The site on this target, a DUF1654 domain-containing protein from Halomonas, poses a problem of mixed chemistry. Its helices and loops set aromatic and aliphatic side chains among charged and amide groups, so a binder must cover greasy surface without stranding polar atoms. The binder is a 118-residue nanobody. All structures and binding effects here come from evaluating modelled interfaces, with nothing measured.

Target sequence: MDQHTPTSYEQLGRRVQQQLAAATRRQQYQLTLAPWPDDDPADWERLLEEFETHGNVDITRLETGEVLIRWNPAEAVCR

Starting nanobody: EVQLQASGGGLVQPGGSLRLSCAASGIVFNFYTMSWYRQAPGKQREVVATITSRGTTNYQDSVEGRFTISRDMAKNTVYLQMNSLKPEDTAVYFCNARGEPLPFLDYWGQGTQVTVSS

Backbone model:
Amino acid sequence: MDQHTPTSYEQLGRRVQQQLAAATRRQQYQLTLAPWPDDDPADWERLLEEFETHGNVDITRLETGEVLIRWNPAEAVCR
Amino acid sequence: EVQLQASGGGLVQPGGSLRLSCAASGIVFNFYTMSWYRQAPGKQREVVATITSRGTTNYQDSVEGRFTISRDMAKNTVYLQMNSLKPEDTAVYFCNARGEPLPFLDYWGQGTQVTVSS
């Protein structure tokens, strides 16, 4: 009853999270993302909107349908 | 792939202090709110302290002024400094990471027991 089957949007988000974590392990703070052929276009647009509202990233949309996401870990202030 | 490992609990007398640590792997702090929760026997798990990706902190009223959440970006670790401990602080404490752009990304660590007793 408490089992949650991930939606297509959640699966997309988890994939992107893994890509972001991998970039950071390579000490890279940018990543070019592309939708896969089987991704729902609505999920893709929703994902991009959520990242655009997060003030710690910059999104550049490319003519190819890809996006460049850039972030700066130094702006995540620790006190 | 995400792992949160909480440690630092123990037995302490009232008025004492403890520092909890949460070592995070697979987490990029820029995209997560980090939190400490606690659960006392027979009670619901409750949020104690949060720190957002930008470093903004919030505290439960009962711990404000006594507890401090912080993080070390180089060690990828979140801390909870607990001062002036009271018996009512006795609980299992859990570290949590929740995605800020993607809040369904919600990860929990193992708990660490804090016991405040004479």
């Amino acid at each position: 009853m408490d089992q949650h089957t991930p939606t297509s949007y959640e699966q997309l988000g988890r994939r992107v999270q893994q890509q972001l974590a991998a970039a950071t392990r390579r000490q890279q703070y940018q990543l070019t993302l592309a939708p896969w052929p089987d991704d729902d276009p609505a999920d893709w647009e929703r994902l991009l909107e959520e990242f655009e509202t997060h003030g710690n990233v910059d999104i550049t949309r490319l003519e190819t349908g890809e996006v460049l996401i850039r972030w700066n870990p130094a702006e995540a202030v620790c006190r | 792939e995400v792992q949160l490992q909480a440690s630092g609990g123990g037995l302490v007398q009232p008025g004492g202090s403890l520092r909890l640590s949460c070592a995070a792997s697979g987490i990029v702090f820029n995209f997560y709110t980090m939190s400490w929760y606690r659960q006392a026997p027979g009670k619901q798990r409750e949020v104690v302290a949060t720190i957002t990706s930008r470093g903004t902190t919030n505290y439960q009223d009962s711990v404000e002024g006594r507890f401090t959440i912080s993080r070390d970006m180089a060690k990828n670790t979140v801390y909870l400094q607990m001062n002036s401990l009271k018996p009512e602080d006795t609980a299992v404490y859990f570290c949590n990471a929740r995605g800020e752009p993607l809040p369904f990304l919600d990860y929990w660590g193992q708990g660490t027991q804090v016991t405040v007793s004479s």

Numbering runs sequentially along each chain and follows no antibody scheme. Swaps are always in the nanobody, and each variant is compared with the baseline, the best design up to that point.

## Variant 1: E100Y and P101Y

In CDR3, Glu100 hydrogen-bonds to the target's His54, and Pro101 rests against its Glu50, Phe51 and His54. With both replaced by tyrosine, predicted affinity is essentially unchanged, and the baseline stays. The pose shifts: Tyr100 covers Pro101's former patch, while Tyr101 reaches the target's Gly13, Gln17 and Leu47. The binder's Leu102 loses the target's Leu47 and Phe51, so the rings may simply trade one set of contacts for another.

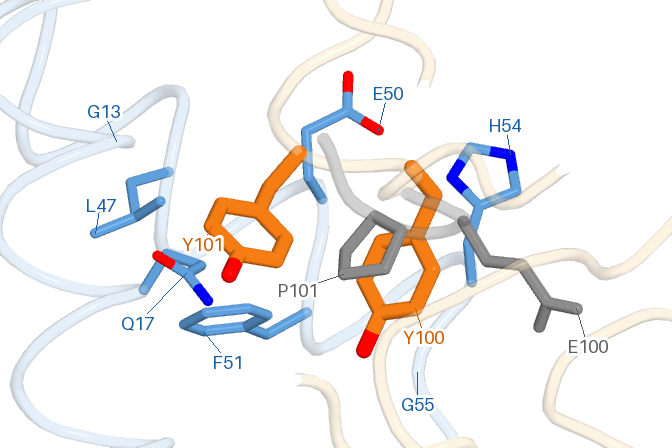
E100Y and P101Y near the target's Glu50, Phe51 and His54, with old side chains gray, new ones orange and target residues blue. In every panel, a dashed line is a polar contact in that particular model; the text counts only contacts that most of the models share.

## Variant 2: I27M and Y32F

In CDR1, Ile27 has no steady partner, and Tyr32 lies against the target's Gln17. The variant scores above the baseline, and both swaps are kept. Met27 grazes the target's Gln17 and Ala21, Phe32 retains Gln17, and the binder's Val28 gains the target's Trp71. Better seating of the loop is plausible, but neither swap can be credited alone.

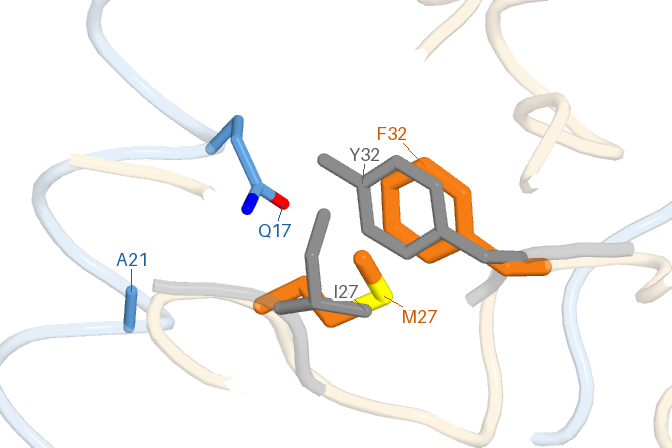
I27M and Y32F beside the target's Gln17 and Ala21.

## Variant 3: N30S and L102M

Asn30 hydrogen-bonds to the backbone of the target's Asn56 and touches Trp71, while Leu102 contacts the target's Tyr9, Gly13 and Phe51. Predicted affinity rises, and both swaps join the baseline. Ser30 bonds to Asn56 through its own backbone, and Met102 meets Gly13 and Leu47. The binder's Ser53 and Glu100 gain hydrogen bonds to the target's Asn56 and His54, respectively. Flexible methionine may fit better between the helices, though this pair does not isolate its effect.

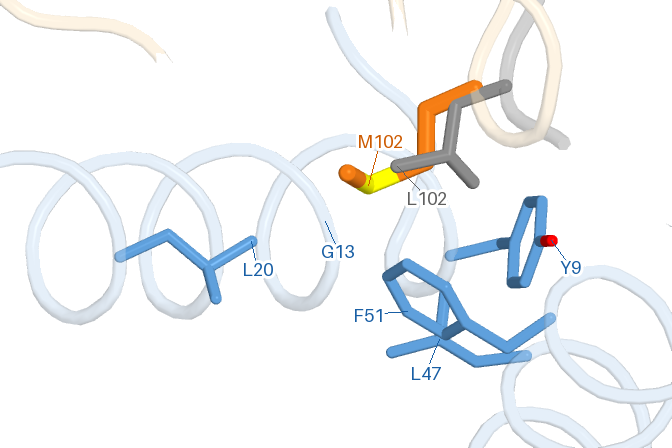
L102M among the target's Tyr9, Gly13, Leu47 and Phe51.

## Variant 4: M27H

Met27 only brushes the target's Gln17 and Thr24. Histidine here is expected to give a much weaker binder and is dropped. His27 makes similarly faint contact, but the binder's Val28 loses the target's Trp71, and its Ser30 and Ser53 lose their bonds to the target's Asn56. A rigid, polar ring may disturb how CDR1 sits.

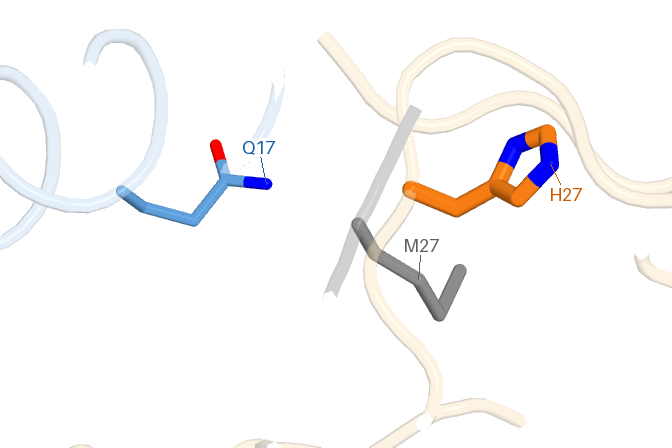
M27H near the target's Gln17.

## Variant 5: R54Y and L105F

Arg54 in CDR2 hydrogen-bonds to the backbone of the target's His54, and Leu105 in CDR3 leans on the target's Arg14 and Gln17. The variant scores far below the baseline and is set aside. Its placement is too uncertain to read contacts from. Losing the arginine's bond or crowding the helix with phenylalanine could each be responsible.

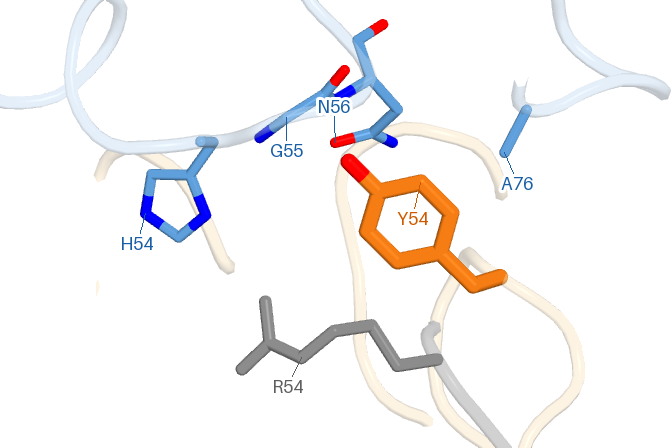
R54Y near the target's His54, Gly55 and Asn56.

## Variant 6: G26A and S30A

Gly26 and Ser30 use their backbones to hydrogen-bond to the target's Gln17 and Asn56, respectively. Predicted affinity falls sharply with the two alanines, and neither is kept. Both bonds survive, and although the binder's Phe104 loses its packing against the target's Arg14, the contacts explain little. The loop may need glycine's backbone freedom or a polar side chain at position 30.

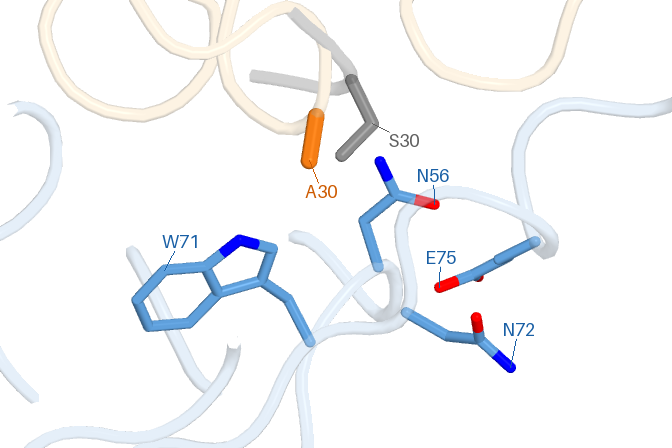
S30A beside the target's Asn56 and Trp71.

## Variant 7: F31R and F104I

Phe31 sits in a hydrophobic patch formed by the target's Leu20, Phe51, Val57 and Trp71. Phe104 lies across the target's Tyr9, Glu10, Gly13 and Arg14, and its backbone bonds to Arg14. A far weaker binder is expected, so the baseline holds. No reliable bound arrangement emerges. Arginine would bring charge into a greasy patch, and branched isoleucine would replace a flat ring against the helix, so either could be costly.

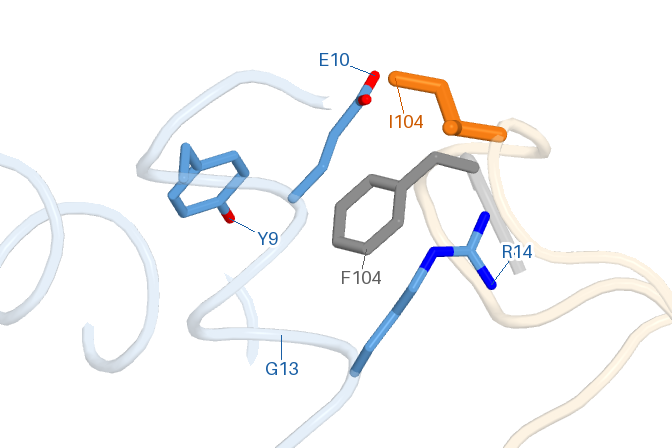
F104I laid onto the earlier design's pose, with the target's Tyr9, Glu10, Gly13 and Arg14.

## Variant 8: F31D and Y107R

Phe31 occupies the same hydrophobic patch, while Tyr107 in CDR3 skims the target's Arg14 and Gln17. This pair scores well below the baseline and is discarded. The model cannot place the nanobody with confidence. Burying aspartate would mean stripping water from a charge, and Arg107 might repel the target's Arg14, but the two effects cannot be separated.

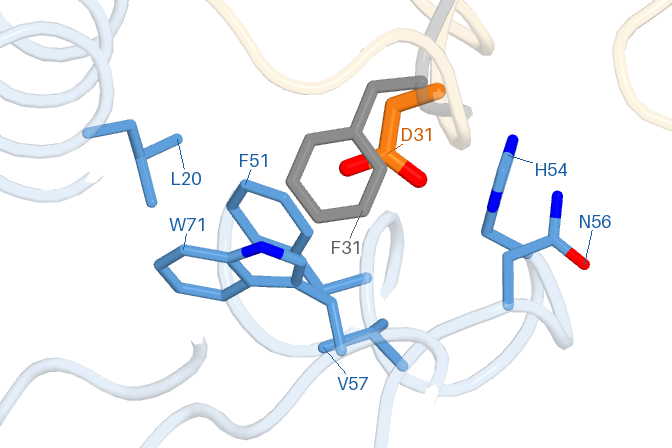
F31D laid onto the earlier design's pose, among the target's Leu20, Phe51, Val57 and Trp71.

## Variant 9: P101V and L105Y

Pro101 contacts the target's Glu50, Phe51 and His54, and Leu105 its Arg14 and Gln17. Predicted affinity falls steeply, leaving the baseline in place. Val101 keeps proline's partners, but Tyr105 retains only a glancing contact with Gln17. The backbone bonds from the binder's Gly26 to Gln17 and from its Phe104 to Arg14 disappear. A ring may fit poorly at position 105, consistent with variant 5, though losing proline's rigidity could also matter.

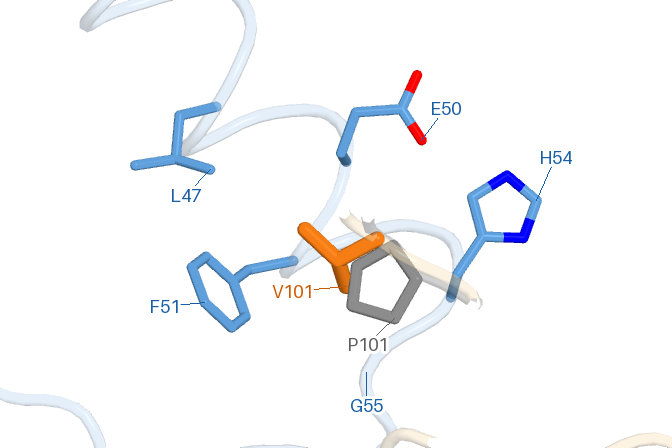
P101V against the target's Glu50, Phe51 and His54.

## Variant 10: F104E

Phe104 spans the target's helix from Tyr9 to Arg14. With glutamate in its place, the design scores far below the baseline and is not retained. Glu104 forms a salt bridge with the target's Arg46, but gives up Gly13 and Arg14 and lies close to the like-charged Glu50. The ion pair apparently cannot repay the lost packing and the repulsion. Glycine has no side chain, so the helix surface at Gly13 probably suits a broad, flat ring.

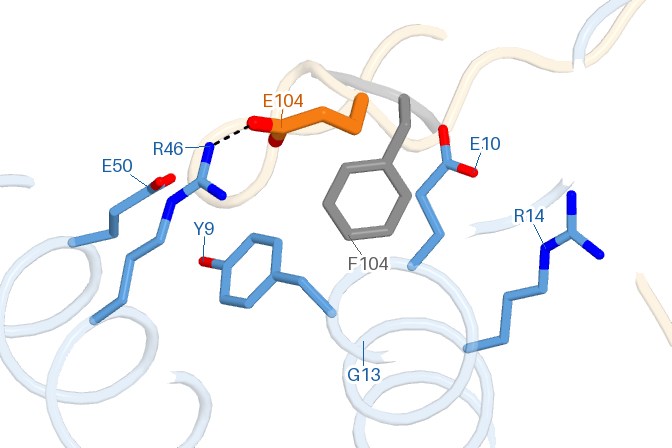
F104E with the target's Tyr9, Glu10, Arg46 and Glu50.

## Variant 11: P101K

Pro101 nestles against the target's Glu50, Phe51 and His54. The lysine variant is expected to be a weaker binder, and proline stays. Lys101 hydrogen-bonds to the target's Thr53 but loses Phe51, and it forms no salt bridge with Glu50. Hydrophobic contact with Phe51 may be worth more than the added polar bond.

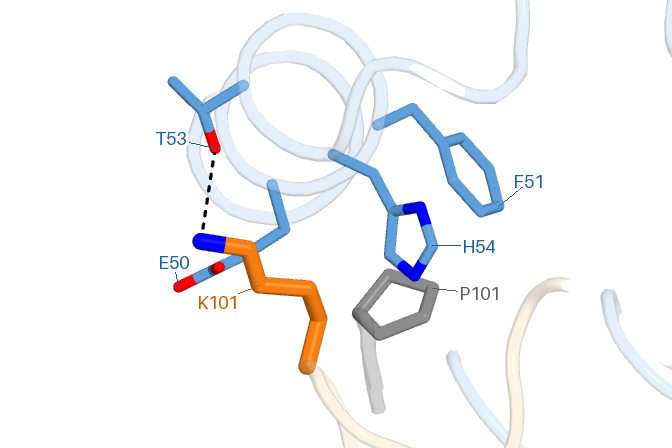
P101K near the target's Glu50, Phe51, Thr53 and His54.

## Variant 12: F31L

Phe31 touches the target's Leu20, Phe51, Val57 and Trp71. Predicted affinity rises with leucine, which enters the baseline. Leu31 keeps Phe51 and Val57, gives up Leu20 and Trp71, and adds His54. The binder's Arg54 also gains a hydrogen bond to the target's Asn56. A smaller side chain that is still hydrophobic may let CDR1 and CDR2 settle more favorably against this loop.

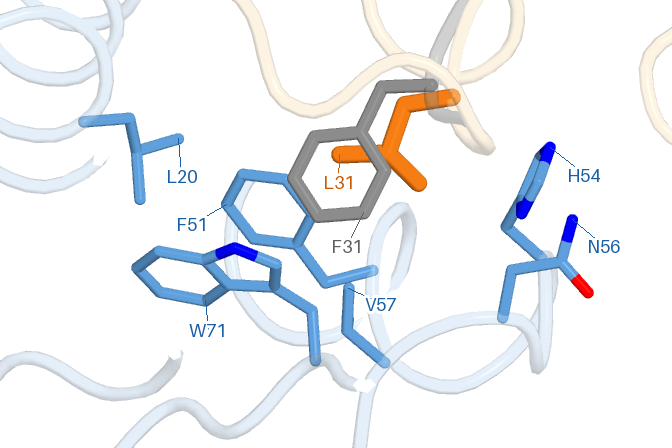
F31L among the target's Leu20, Phe51, His54, Val57 and Trp71.

## Variant 13: M27Q

Met27 has only faint contact with the target's Gln17 and Thr24. Glutamine, similar in length but polar, scores far below the baseline and is dropped. The pose moves, leaving Gln27 at the fringe of the target's Thr24, Trp71 and Pro73. The binder's Ser30 loses its bond to the target's Asn56, and its Arg54 loses the backbone of His54. As with histidine, polarity here seems to unsettle contacts elsewhere.

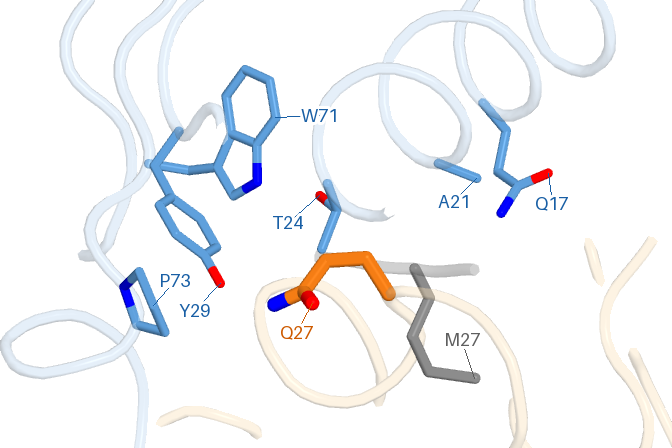
M27Q near the target's Thr24, Trp71 and Pro73.

## Variant 14: S30A and L31F

Ser30 touches the target's Asn56 and bonds to it through the backbone, while Leu31 contacts the target's Phe51, His54 and Val57. The pair is expected to bind much more weakly, so the baseline is unchanged. In a shifted pose, Phe31 recovers its earlier partners, and Ala30 keeps the bond but loses the packing. Undoing F31L probably accounts for some of the fall, and its size suggests that alanine adds a cost.

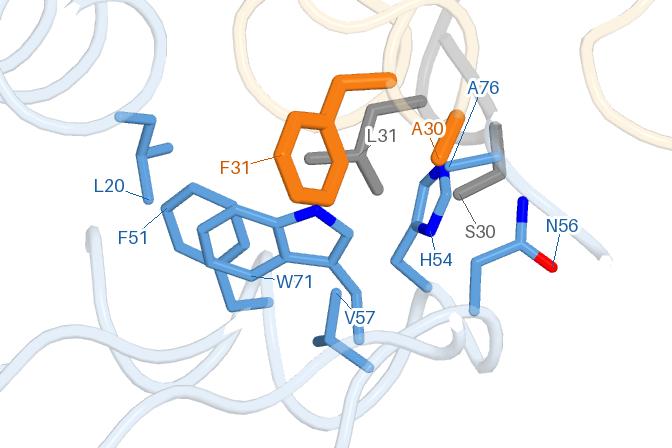
L31F and S30A with the target's Phe51, Asn56, Val57 and Trp71.

## Variant 15: M27S and P101R

Met27 lightly touches the target's Gln17 and Thr24, and Pro101 meets its Glu50, Phe51 and His54. Predicted affinity falls a long way, and both swaps are discarded. The modelled complex is too uncertain to assign contacts. Each swap resembles an earlier unfavorable one, with polarity at position 27 and positive charge at 101, so both may contribute.

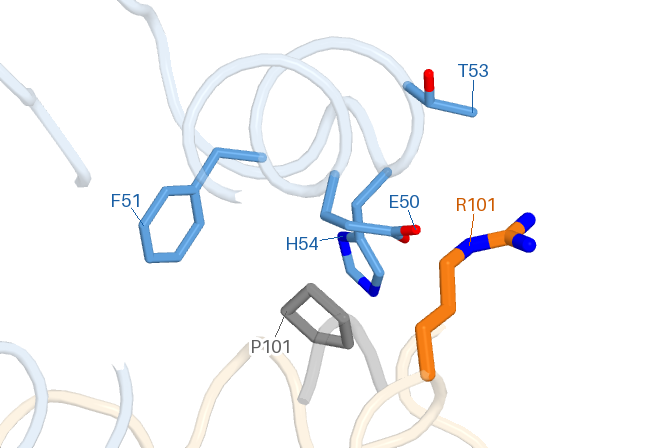
P101R laid onto the earlier design's pose, near the target's Glu50, Phe51 and His54.

## Variant 16: S30N

Ser30 lies against the target's Asn56 and bonds to it through the backbone. Restoring asparagine scores about level with the baseline, so serine stays. Asn30 makes the same contacts, suggesting that either small polar residue serves. It also hints that L102M drove the gain in variant 3, although position 31 has since changed.

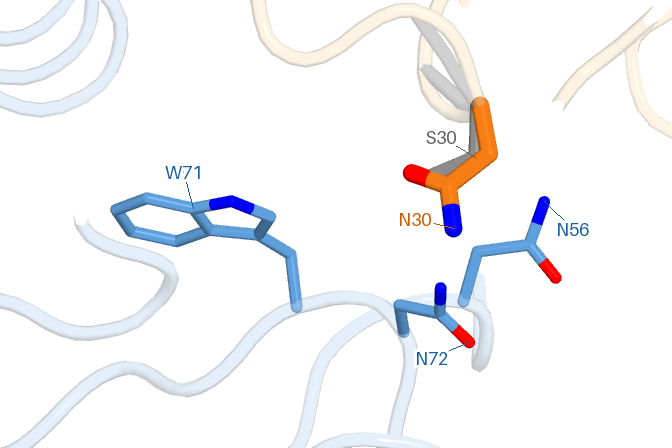
S30N beside the target's Asn56 and Trp71.

## The final design and what the target wants

The best design is variant 12, which carries I27M, N30S, F31L, Y32F and L102M. It scores far above the starting nanobody, and its interface is predicted with confidence.

Final nanobody: EVQLQASGGGLVQPGGSLRLSCAASGMVFSLFTMSWYRQAPGKQREVVATITSRGTTNYQDSVEGRFTISRDMAKNTVYLQMNSLKPEDTAVYFCNARGEPMPFLDYWGQGTQVTVSS

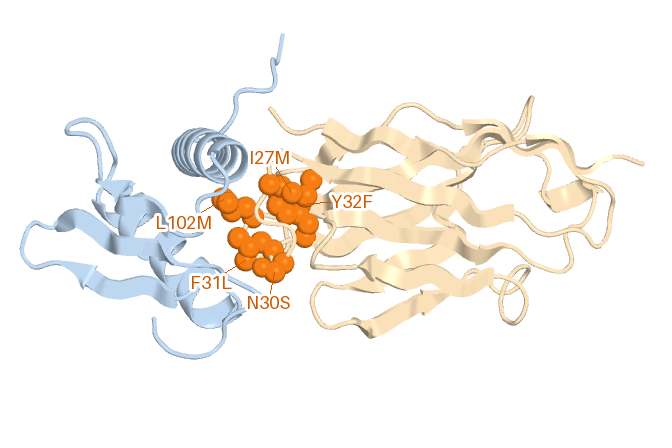
The whole final complex, with the target pale blue, the binder pale orange and side chains that differ from the start as orange spheres.

The predictions favor a hydrophobic center around the target's Phe51, supplied by the binder's Leu31, Pro101 and Met102. At position 31, leucine is preferred to the larger phenylalanine. Along the target's helix from Tyr9 to Gln17, they favor an aromatic ring at binder position 104 and an aliphatic leucine at 105, although the latter is only varied in pairs.

Polar contacts border this center. The binder's Ser30, Ser53 and Arg54 bond to the target's Asn56, its Arg54 and Glu100 to His54, and its Gly26 backbone to Gln17. Position 30 accepts serine or asparagine. Position 27 favors a nonpolar residue such as methionine despite its slight contact with the target.

The predictions argue against polar residues at 27, glutamate at 104 and positive charge at 101. On evidence from paired swaps alone, they also disfavor charge at 31, alanine at 30 and aromatic rings at 105. Here, a new salt bridge or hydrogen bond gained at the expense of hydrophobic packing is predicted to be a poor trade.